Changing a nanobody against a Rhizobium DUF2267 protein

The target is a DUF2267 domain-containing protein from Rhizobium.

Target sequence: MNFIPSQTFSDSAHQAETWVVELSEYLHCERNEAYECLRSVLHALRDSMSQKAMADFSAHLPPLIRGLFYENWRPEHTQPCSNRMAFLASVGTRSVRLNDIGVEQATQNVFKLLDHRLSPPAIKKVKLAMNPSLGSLWPERPRQSNSAA

Starting nanobody, numbered sequentially along the chain: QVQLVESGGGLVQTGGSLRLSCAASGRTFSLLSMGWFRQAPGKEREFVSSIKAISETTFYANSVKGRFTISRDNAKNTVYLQMNSLKAEDTAVYYCAASSHYSRGPLPESRVDYWGQGTQVTVSS

A model of the two together, with the target as the first chain:
Amino acid sequence: MNFIPSQTFSDSAHQAETWVVELSEYLHCERNEAYECLRSVLHALRDSMSQKAMADFSAHLPPLIRGLFYENWRPEHTQPCSNRMAFLASVGTRSVRLNDIGVEQATQNVFKLLDHRLSPPAIKKVKLAMNPSLGSLWPERPRQSNSAA
Amino acid sequence: QVQLVESGGGLVQTGGSLRLSCAASGRTFSLLSMGWFRQAPGKEREFVSSIKAISETTFYANSVKGRFTISRDNAKNTVYLQMNSLKAEDTAVYYCAASSHYSRGPLPESRVDYWGQGTQVTVSS
């Protein structure tokens, strides 16, 4: 039995790049623009959570995406979100590039990415940590999802 | 760096079929949009087909639509071009192309980051 050592940093970088490429296709933009969008939405999400919720959610993120989530984190800037408009405003303040994409579209597509890439239990945890008024930012359930194979 | 190596070219009669392959080196193949361009003698290089990295959405030049099919196999780091119902005007050097850039539609030549050296396809009567 041959043991092949893993390249955890190389694998982590590839996984994180896959997320960015997928988001760039959702947004119809270059990868650097998708990266900035991802960072902005993740930071707004992080800053709307309690520290316990942050720890619980971020444990489900790939290592480099988790690093991005915690980038420049300042606990005193926690800002519980009271409604959809307040959350989108928080996203919009973090990058001028979102003016061209649209803050709502960028936010919805990052949530679509999270919904696609994370397990249902992880998604349930982040939804429970957020104000219920943000539910409409998540992708709608497909009509065909109830079909059995 | 990514290196692209085409194979599968050759001589074929009108109406025949060929399958081109392009093998990519490196670990980033699954992150790249891939495509095929061709250049006939005395003509400018022209777009043939492309396929996106994640969605795998495909695009075709009008002159090949319905006859050519692009596909990719990320496990083998390979993109394919199945060419059916070949015509004399399909005679060209076919180049594999790869890009890390977004395009809304077909892969534009100006956005190609890596080119193969090309494989000759000759269609005779």

Nothing here is measured: every structure and every effect on binding is a model's prediction.

Changing histidine 101 to phenylalanine in the binder's CDR3 loop yields a far looser predicted binder. His101 hydrogen bonds to the target's Glu30, which a phenyl ring cannot do. The variant has no reliable pose, so that loss is only a possible cause, and the starting design remains the current lead.

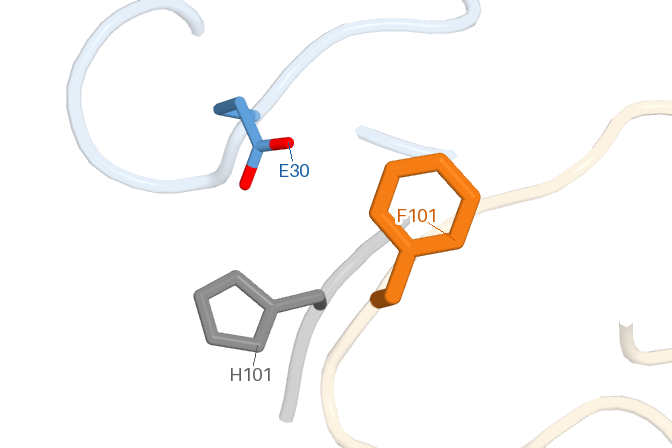
Histidine 101 to phenylalanine beside the target's Glu30, with the old side chain gray, the new one orange and target residues blue. The close-ups each come from a single predicted structure, whose polar contacts are dashed; the text follows the consensus of the predictions, so the two can differ.

When tyrosine 102 to lysine is introduced into the current lead, predicted binding declines sharply. This CDR3 tyrosine hydrogen bonds to the target's His28 and rests against His28 and Cys29. The model cannot place the variant with confidence, perhaps because a flexible, charged chain replaces a broad ring poorly.

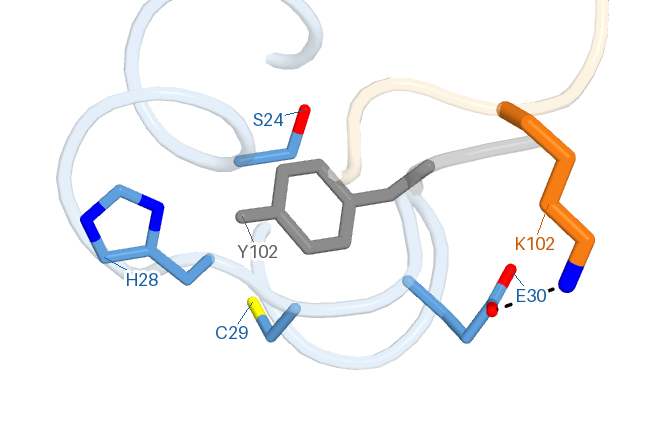
Tyrosine 102 to lysine, with the target's Ser24, His28, Cys29 and Glu30.

Arginine 104 to methionine, also in CDR3, is a predicted setback. Arg104 only grazes the target's His28, and the variant's pose is uncertain, so the contacts do not explain the result.

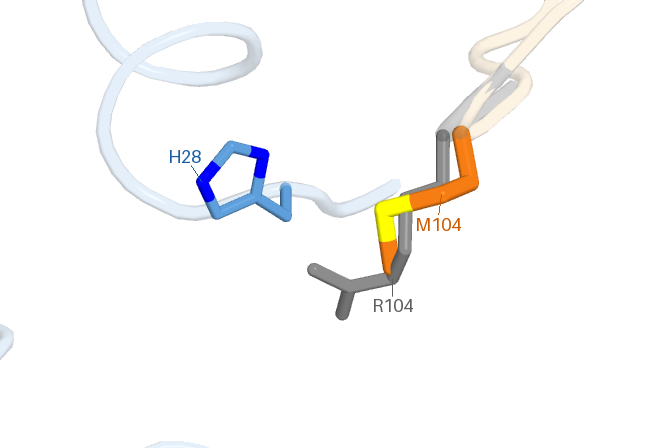
Arginine 104 to methionine, with the target's His28.

Computed affinity after arginine 27 to serine together with isoleucine 54 to proline turns out far lower. In CDR1, Arg27 forms a salt bridge with the target's Asp11 and a backbone hydrogen bond with His14. In CDR2, Ile54 lies against the target's Val21, Glu22 and Glu25, with a backbone hydrogen bond to Glu25. Serine lacks the charge and proline lacks a backbone NH, so either could be responsible. No dependable pose emerges.

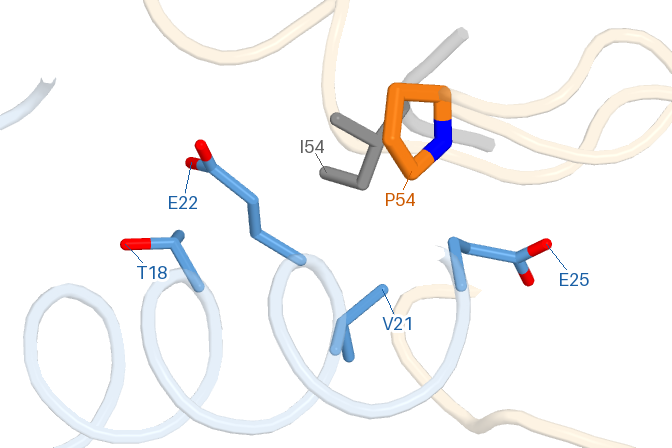
Isoleucine 54 to proline, with the target's Thr18, Val21, Glu22 and Glu25.

Serine 100 to tryptophan yields a much weaker binder in the model. This CDR3 serine makes a backbone hydrogen bond with the target's Arg31. The variant finds no clear placement, possibly because such a large ring will not fit where the backbone approaches so closely.

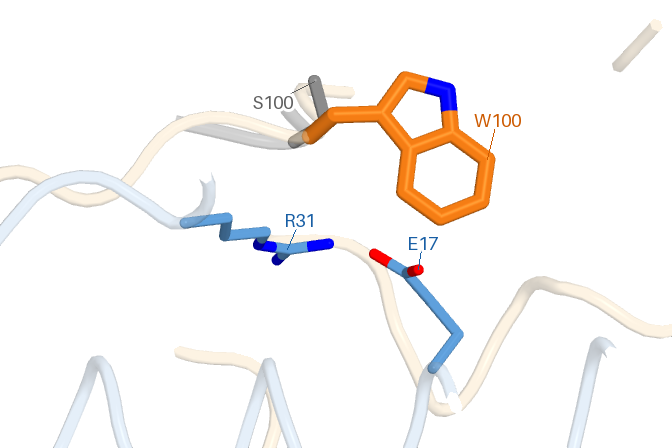
Serine 100 to tryptophan, with the target's Glu17 and Arg31.

When arginine 27 to glycine and serine 30 to lysine are introduced together, modelled binding falls steeply. The pair removes CDR1's salt bridge to the target's Asp11 and the serine that hydrogen bonds to the target's His14. The pose is unresolved, and the two effects cannot be separated.

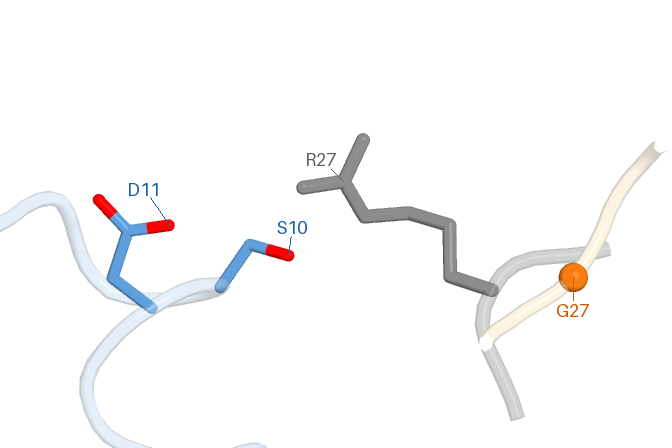
Arginine 27 to glycine, with the target's Ser10 and Asp11.

Leucine 31 to tyrosine with tyrosine 102 to phenylalanine is a large predicted setback. Leu31 in CDR1 nestles against the target's helical His14, Glu17, Thr18 and Val21, and makes a backbone hydrogen bond with Arg31. A tyrosine might crowd that patch, while the binder's Phe102 lacks a hydroxyl to offer the target's His28. With no trustworthy pose, neither change can be singled out.

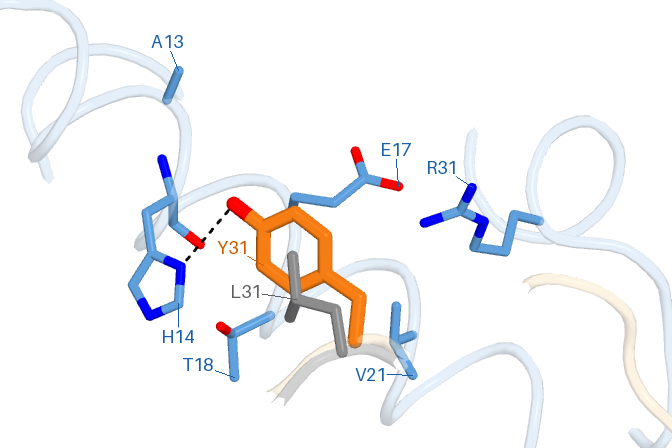
Leucine 31 to tyrosine, with the target's Ala13, His14, Glu17, Thr18, Val21 and Arg31.

Predicted affinity following serine 30 to glycine turns out lower. Glycine has no side chain to hydrogen bond with the target's His14, and it makes a loop more flexible. Either could matter, though the variant's placement is too uncertain to tell.

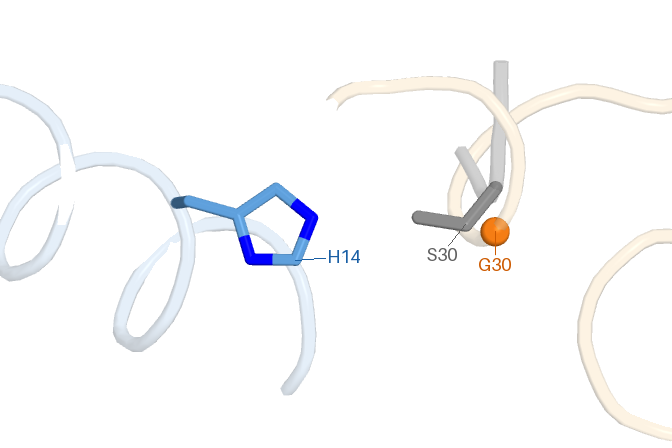
Serine 30 to glycine, with the target's His14.

Serine 55 to threonine, in CDR2, yields a tighter predicted binder and becomes the current lead. Ser55 hydrogen bonds to the target's Glu25 through backbone and side chain, whereas Thr55 packs against it, and the binder's Tyr102 gains contact with the target's Glu30. Threonine's extra methyl group may supply a snugger fit while leaving a hydroxyl available.

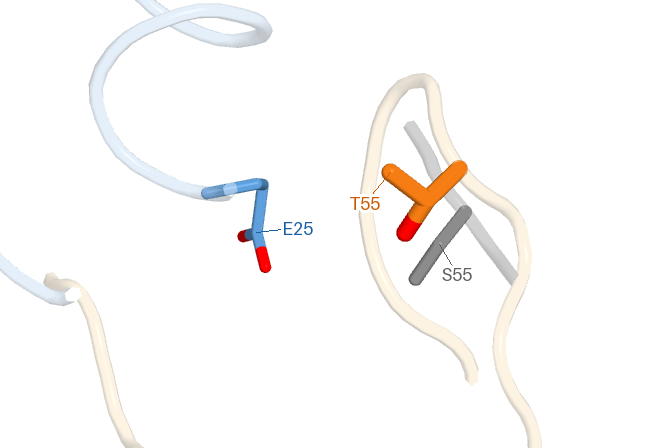
Serine 55 to threonine, with the target's Glu25.

When serine 103 to proline is introduced, predicted binding improves, and this change is carried forward too. Ser103 in CDR3 has no steady contact, but the proline ring sits against the target's Ser24, Glu25 and Cys29. The pose shifts, bringing the binder's His101 against the target's Val21 and Arg31 and into a hydrogen bond with Ser24. The binder's Tyr102 leaves the target's His28, and Leu31 gives up its backbone bond to the target's Arg31. Proline plausibly stiffens the loop while adding nonpolar surface.

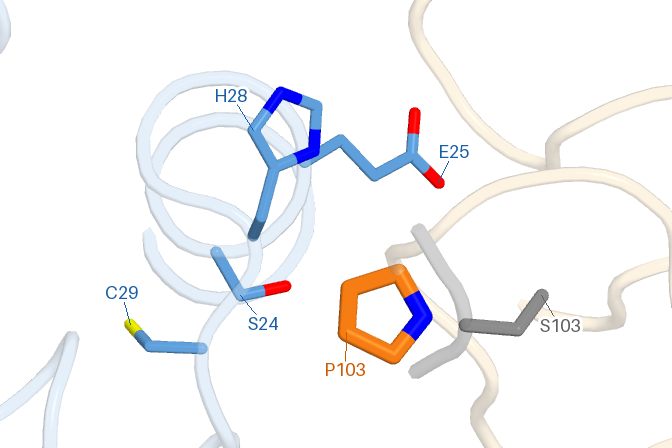
Serine 103 to proline, with the old binder laid onto the new pose and the target's Ser24, Glu25, His28 and Cys29.

Isoleucine 54 to arginine is a major setback in the prediction. The target's nearby Glu22 and Glu25 might seem to invite a positive charge, but isoleucine also covers the nonpolar Val21, which a compact hydrocarbon may do better. The variant has no settled pose to confirm this.

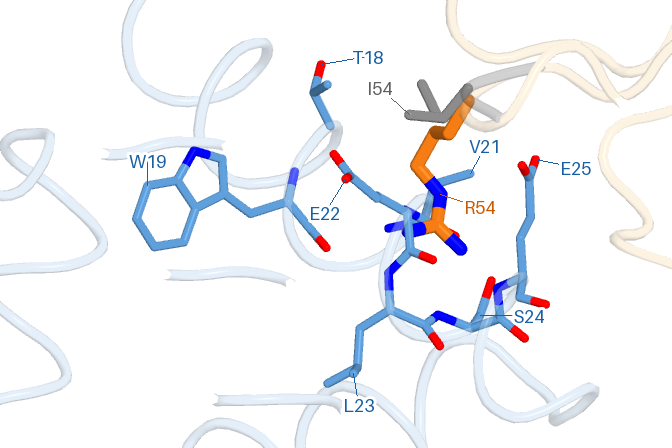
Isoleucine 54 to arginine, laid onto the earlier design's pose, with the target's Thr18, Trp19 and Val21 through Glu25.

Computed affinity following histidine 101 to phenylalanine, now on the lead with Thr55 and Pro103, is about unchanged, and the change is not kept. Phe101 retains contact with the target's Glu30 but not Val21, Ser24 or Arg31. The binder's Ser100 also lets go of the target's Arg31, and Pro103 of the target's Cys29. These losses do not explain the even result, but a change that was very costly in the starting design is tolerated here.

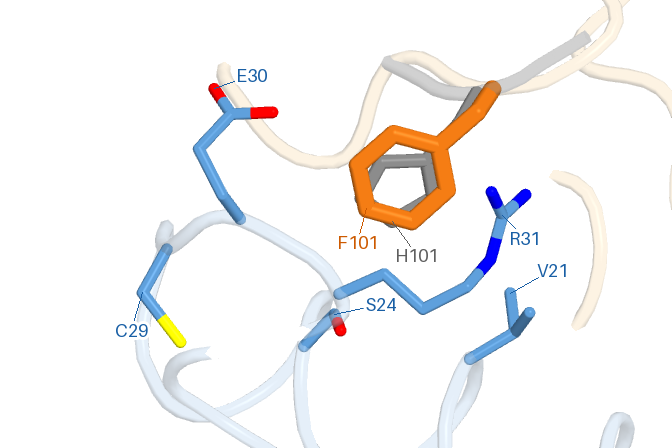
Histidine 101 to phenylalanine, with the target's Val21, Ser24, Cys29, Glu30 and Arg31.

Serine 30 to aspartate with isoleucine 54 to arginine yields a binder predicted to be roughly equivalent to the current lead, which stays. Asp30 keeps the hydrogen bond to the target's His14 and also presses against it. Arg54 lies along the target's Thr18, Val21 and Glu22 and keeps the backbone bond to Glu25, but it nears the like charge of the target's Arg117. Since the arginine alone does so poorly, the aspartate appears to compensate.

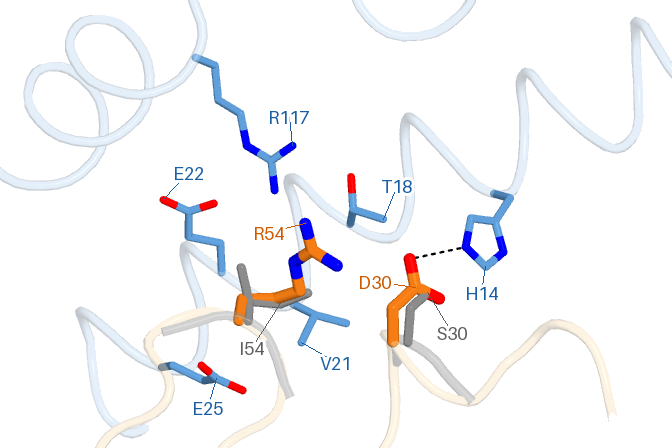
Serine 30 to aspartate and isoleucine 54 to arginine, with the target's His14, Thr18, Val21, Glu22, Glu25 and Arg117.

When isoleucine 54 to arginine is introduced with histidine 101 to phenylalanine, modelled binding drops greatly. No reliable pose remains to show what replaces their contacts around the target's Val21. The phenylalanine alone is neutral on this lead, so the arginine is the likelier cause.

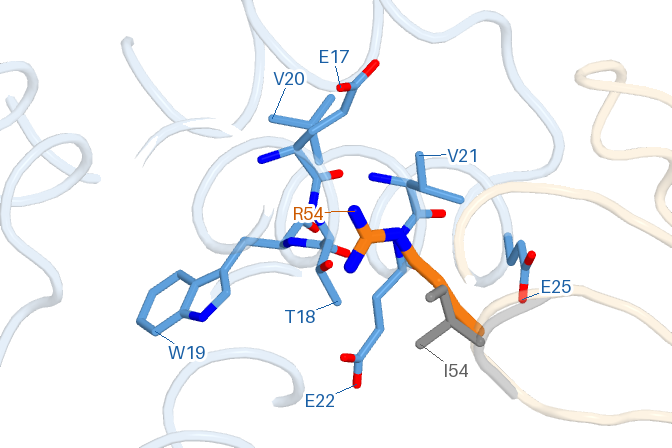
Isoleucine 54 to arginine, laid onto the earlier design's pose, with the target's Glu17 through Glu22 and Glu25.

Isoleucine 54 to histidine is a large computed setback. His54 touches the target's Thr18, Val21 and Glu22 and keeps the backbone bond to Glu25, but no longer packs against that glutamate. In CDR3, His101 loses the target's Val21 and Ser24, and Arg104 loses a salt bridge with the target's Glu30. A flat, polar ring may seat the binder differently enough to disturb the neighboring loop.

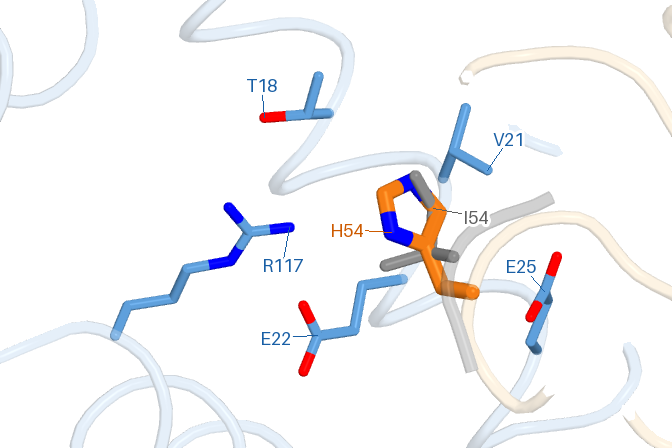
Isoleucine 54 to histidine, with the target's Thr18, Val21, Glu22, Glu25 and Arg117.

Predicted affinity after histidine 101 to arginine turns out much lower. His101 sits among the target's Val21, Ser24, Glu30 and Arg31. A long positive side chain could be repelled by that Arg31, although the pose is too doubtful to show it.

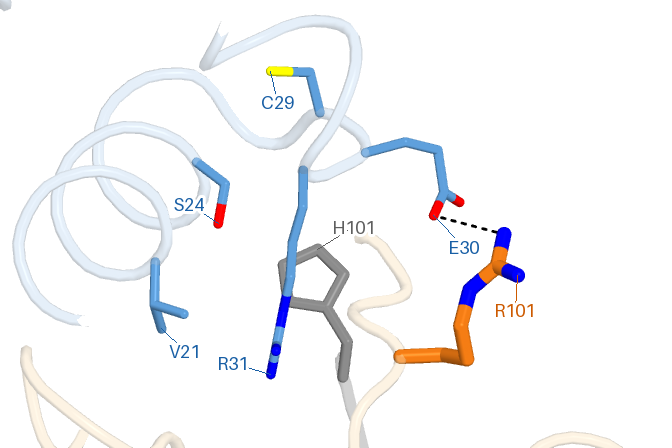
Histidine 101 to arginine, with the target's Val21, Ser24, Cys29, Glu30 and Arg31.

Serine 30 to aspartate with histidine 101 to phenylalanine yields a tighter modelled binder, and both changes enter the current lead. Asp30 preserves the hydrogen bond to the target's His14, while Phe101 keeps only the contact with the target's Glu30. The binder's Tyr102 now covers the target's Val21 and Ser24, and Leu31 regains its backbone bond to the target's Arg31. The binder's Ser100 loses that same partner, and Pro103 leaves the target's Ser24 and Cys29. Because phenylalanine alone is neutral, aspartate probably helps, perhaps as a stronger hydrogen bond acceptor, though it is never tried by itself.

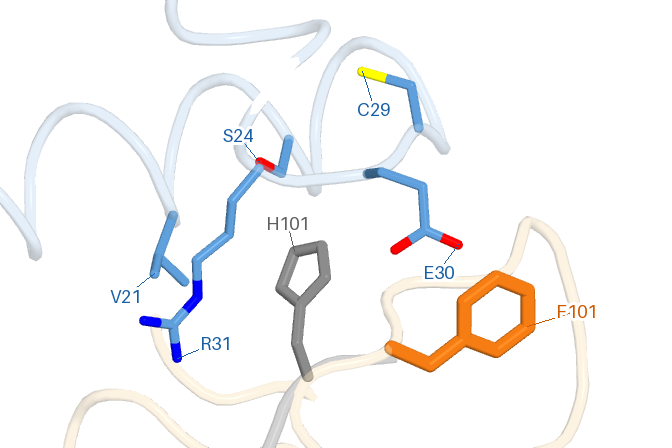
Histidine 101 to phenylalanine, with the target's Val21, Ser24, Cys29, Glu30 and Arg31.

When isoleucine 54 to arginine is introduced into this lead, predicted binding declines severely. Isoleucine's fit against the target's Val21, Glu22 and Glu25 gives way to an uncertain pose. The binder's Asp30 is present, so any compensation it offers seems to depend on the surrounding sequence.

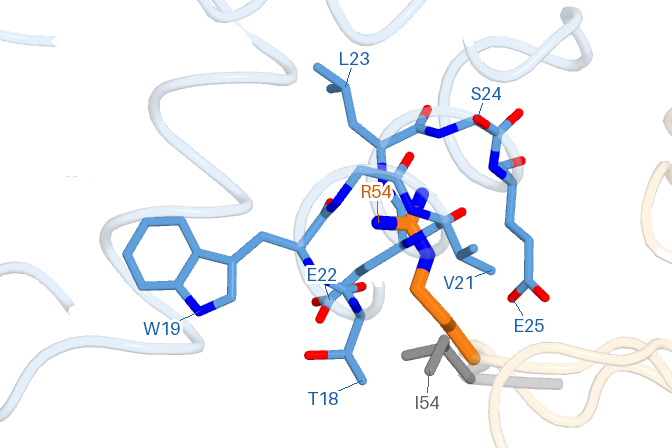
Isoleucine 54 to arginine, laid onto the earlier design's pose, with the target's Thr18 through Glu25.

The best design overall carries Asp30, Thr55, Phe101 and Pro103. It is predicted to bind far better than the starting nanobody, with moderate confidence in its interface.

Final sequence: QVQLVESGGGLVQTGGSLRLSCAASGRTFDLLSMGWFRQAPGKEREFVSSIKAITETTFYANSVKGRFTISRDNAKNTVYLQMNSLKAEDTAVYYCAASSFYPRGPLPESRVDYWGQGTQVTVSS

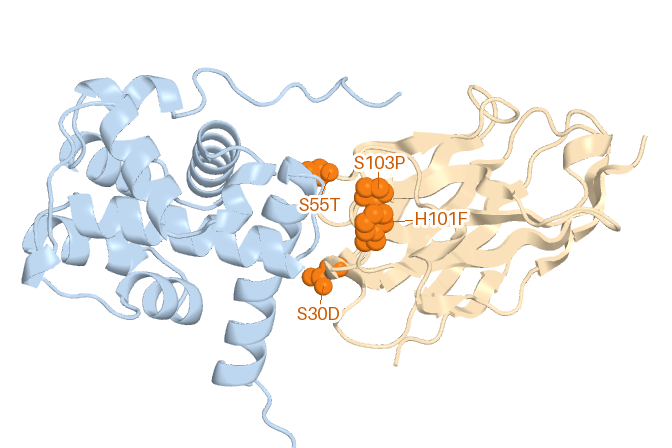
The whole final complex, with the target pale blue, the binder pale orange and the side chains that differ from the start as orange spheres.

The predictions favor a binder that covers the target's helical face around Val21 with branched nonpolar side chains, Leu31 and Ile54, and with the ring of Tyr102. Polar groups line the edges. In CDR1, Arg27 meets the target's Ser10 and Asp11, and a short hydrogen bonding residue at 30, here aspartate, meets the target's His14. CDR2 holds the target's Glu25 through backbone bonds from Ala53, Ile54 and Thr55, with the threonine's side chain also hydrogen bonding to it in the final model. The binder's Lys52 and Arg104 hydrogen bond to the target's His28, and its Arg111 forms a salt bridge with the target's Glu30. Proline is favored at binder position 103, while phenylalanine at 101 is acceptable only in some backgrounds.

In the binder, the predictions disfavor arginine or histidine at 54, despite the target's nearby glutamates, as well as glycine at 30, tryptophan at 100, arginine at 101, lysine at 102 and methionine at 104. Replacing Arg27 or Leu31 also looks risky, though each is changed only alongside another residue.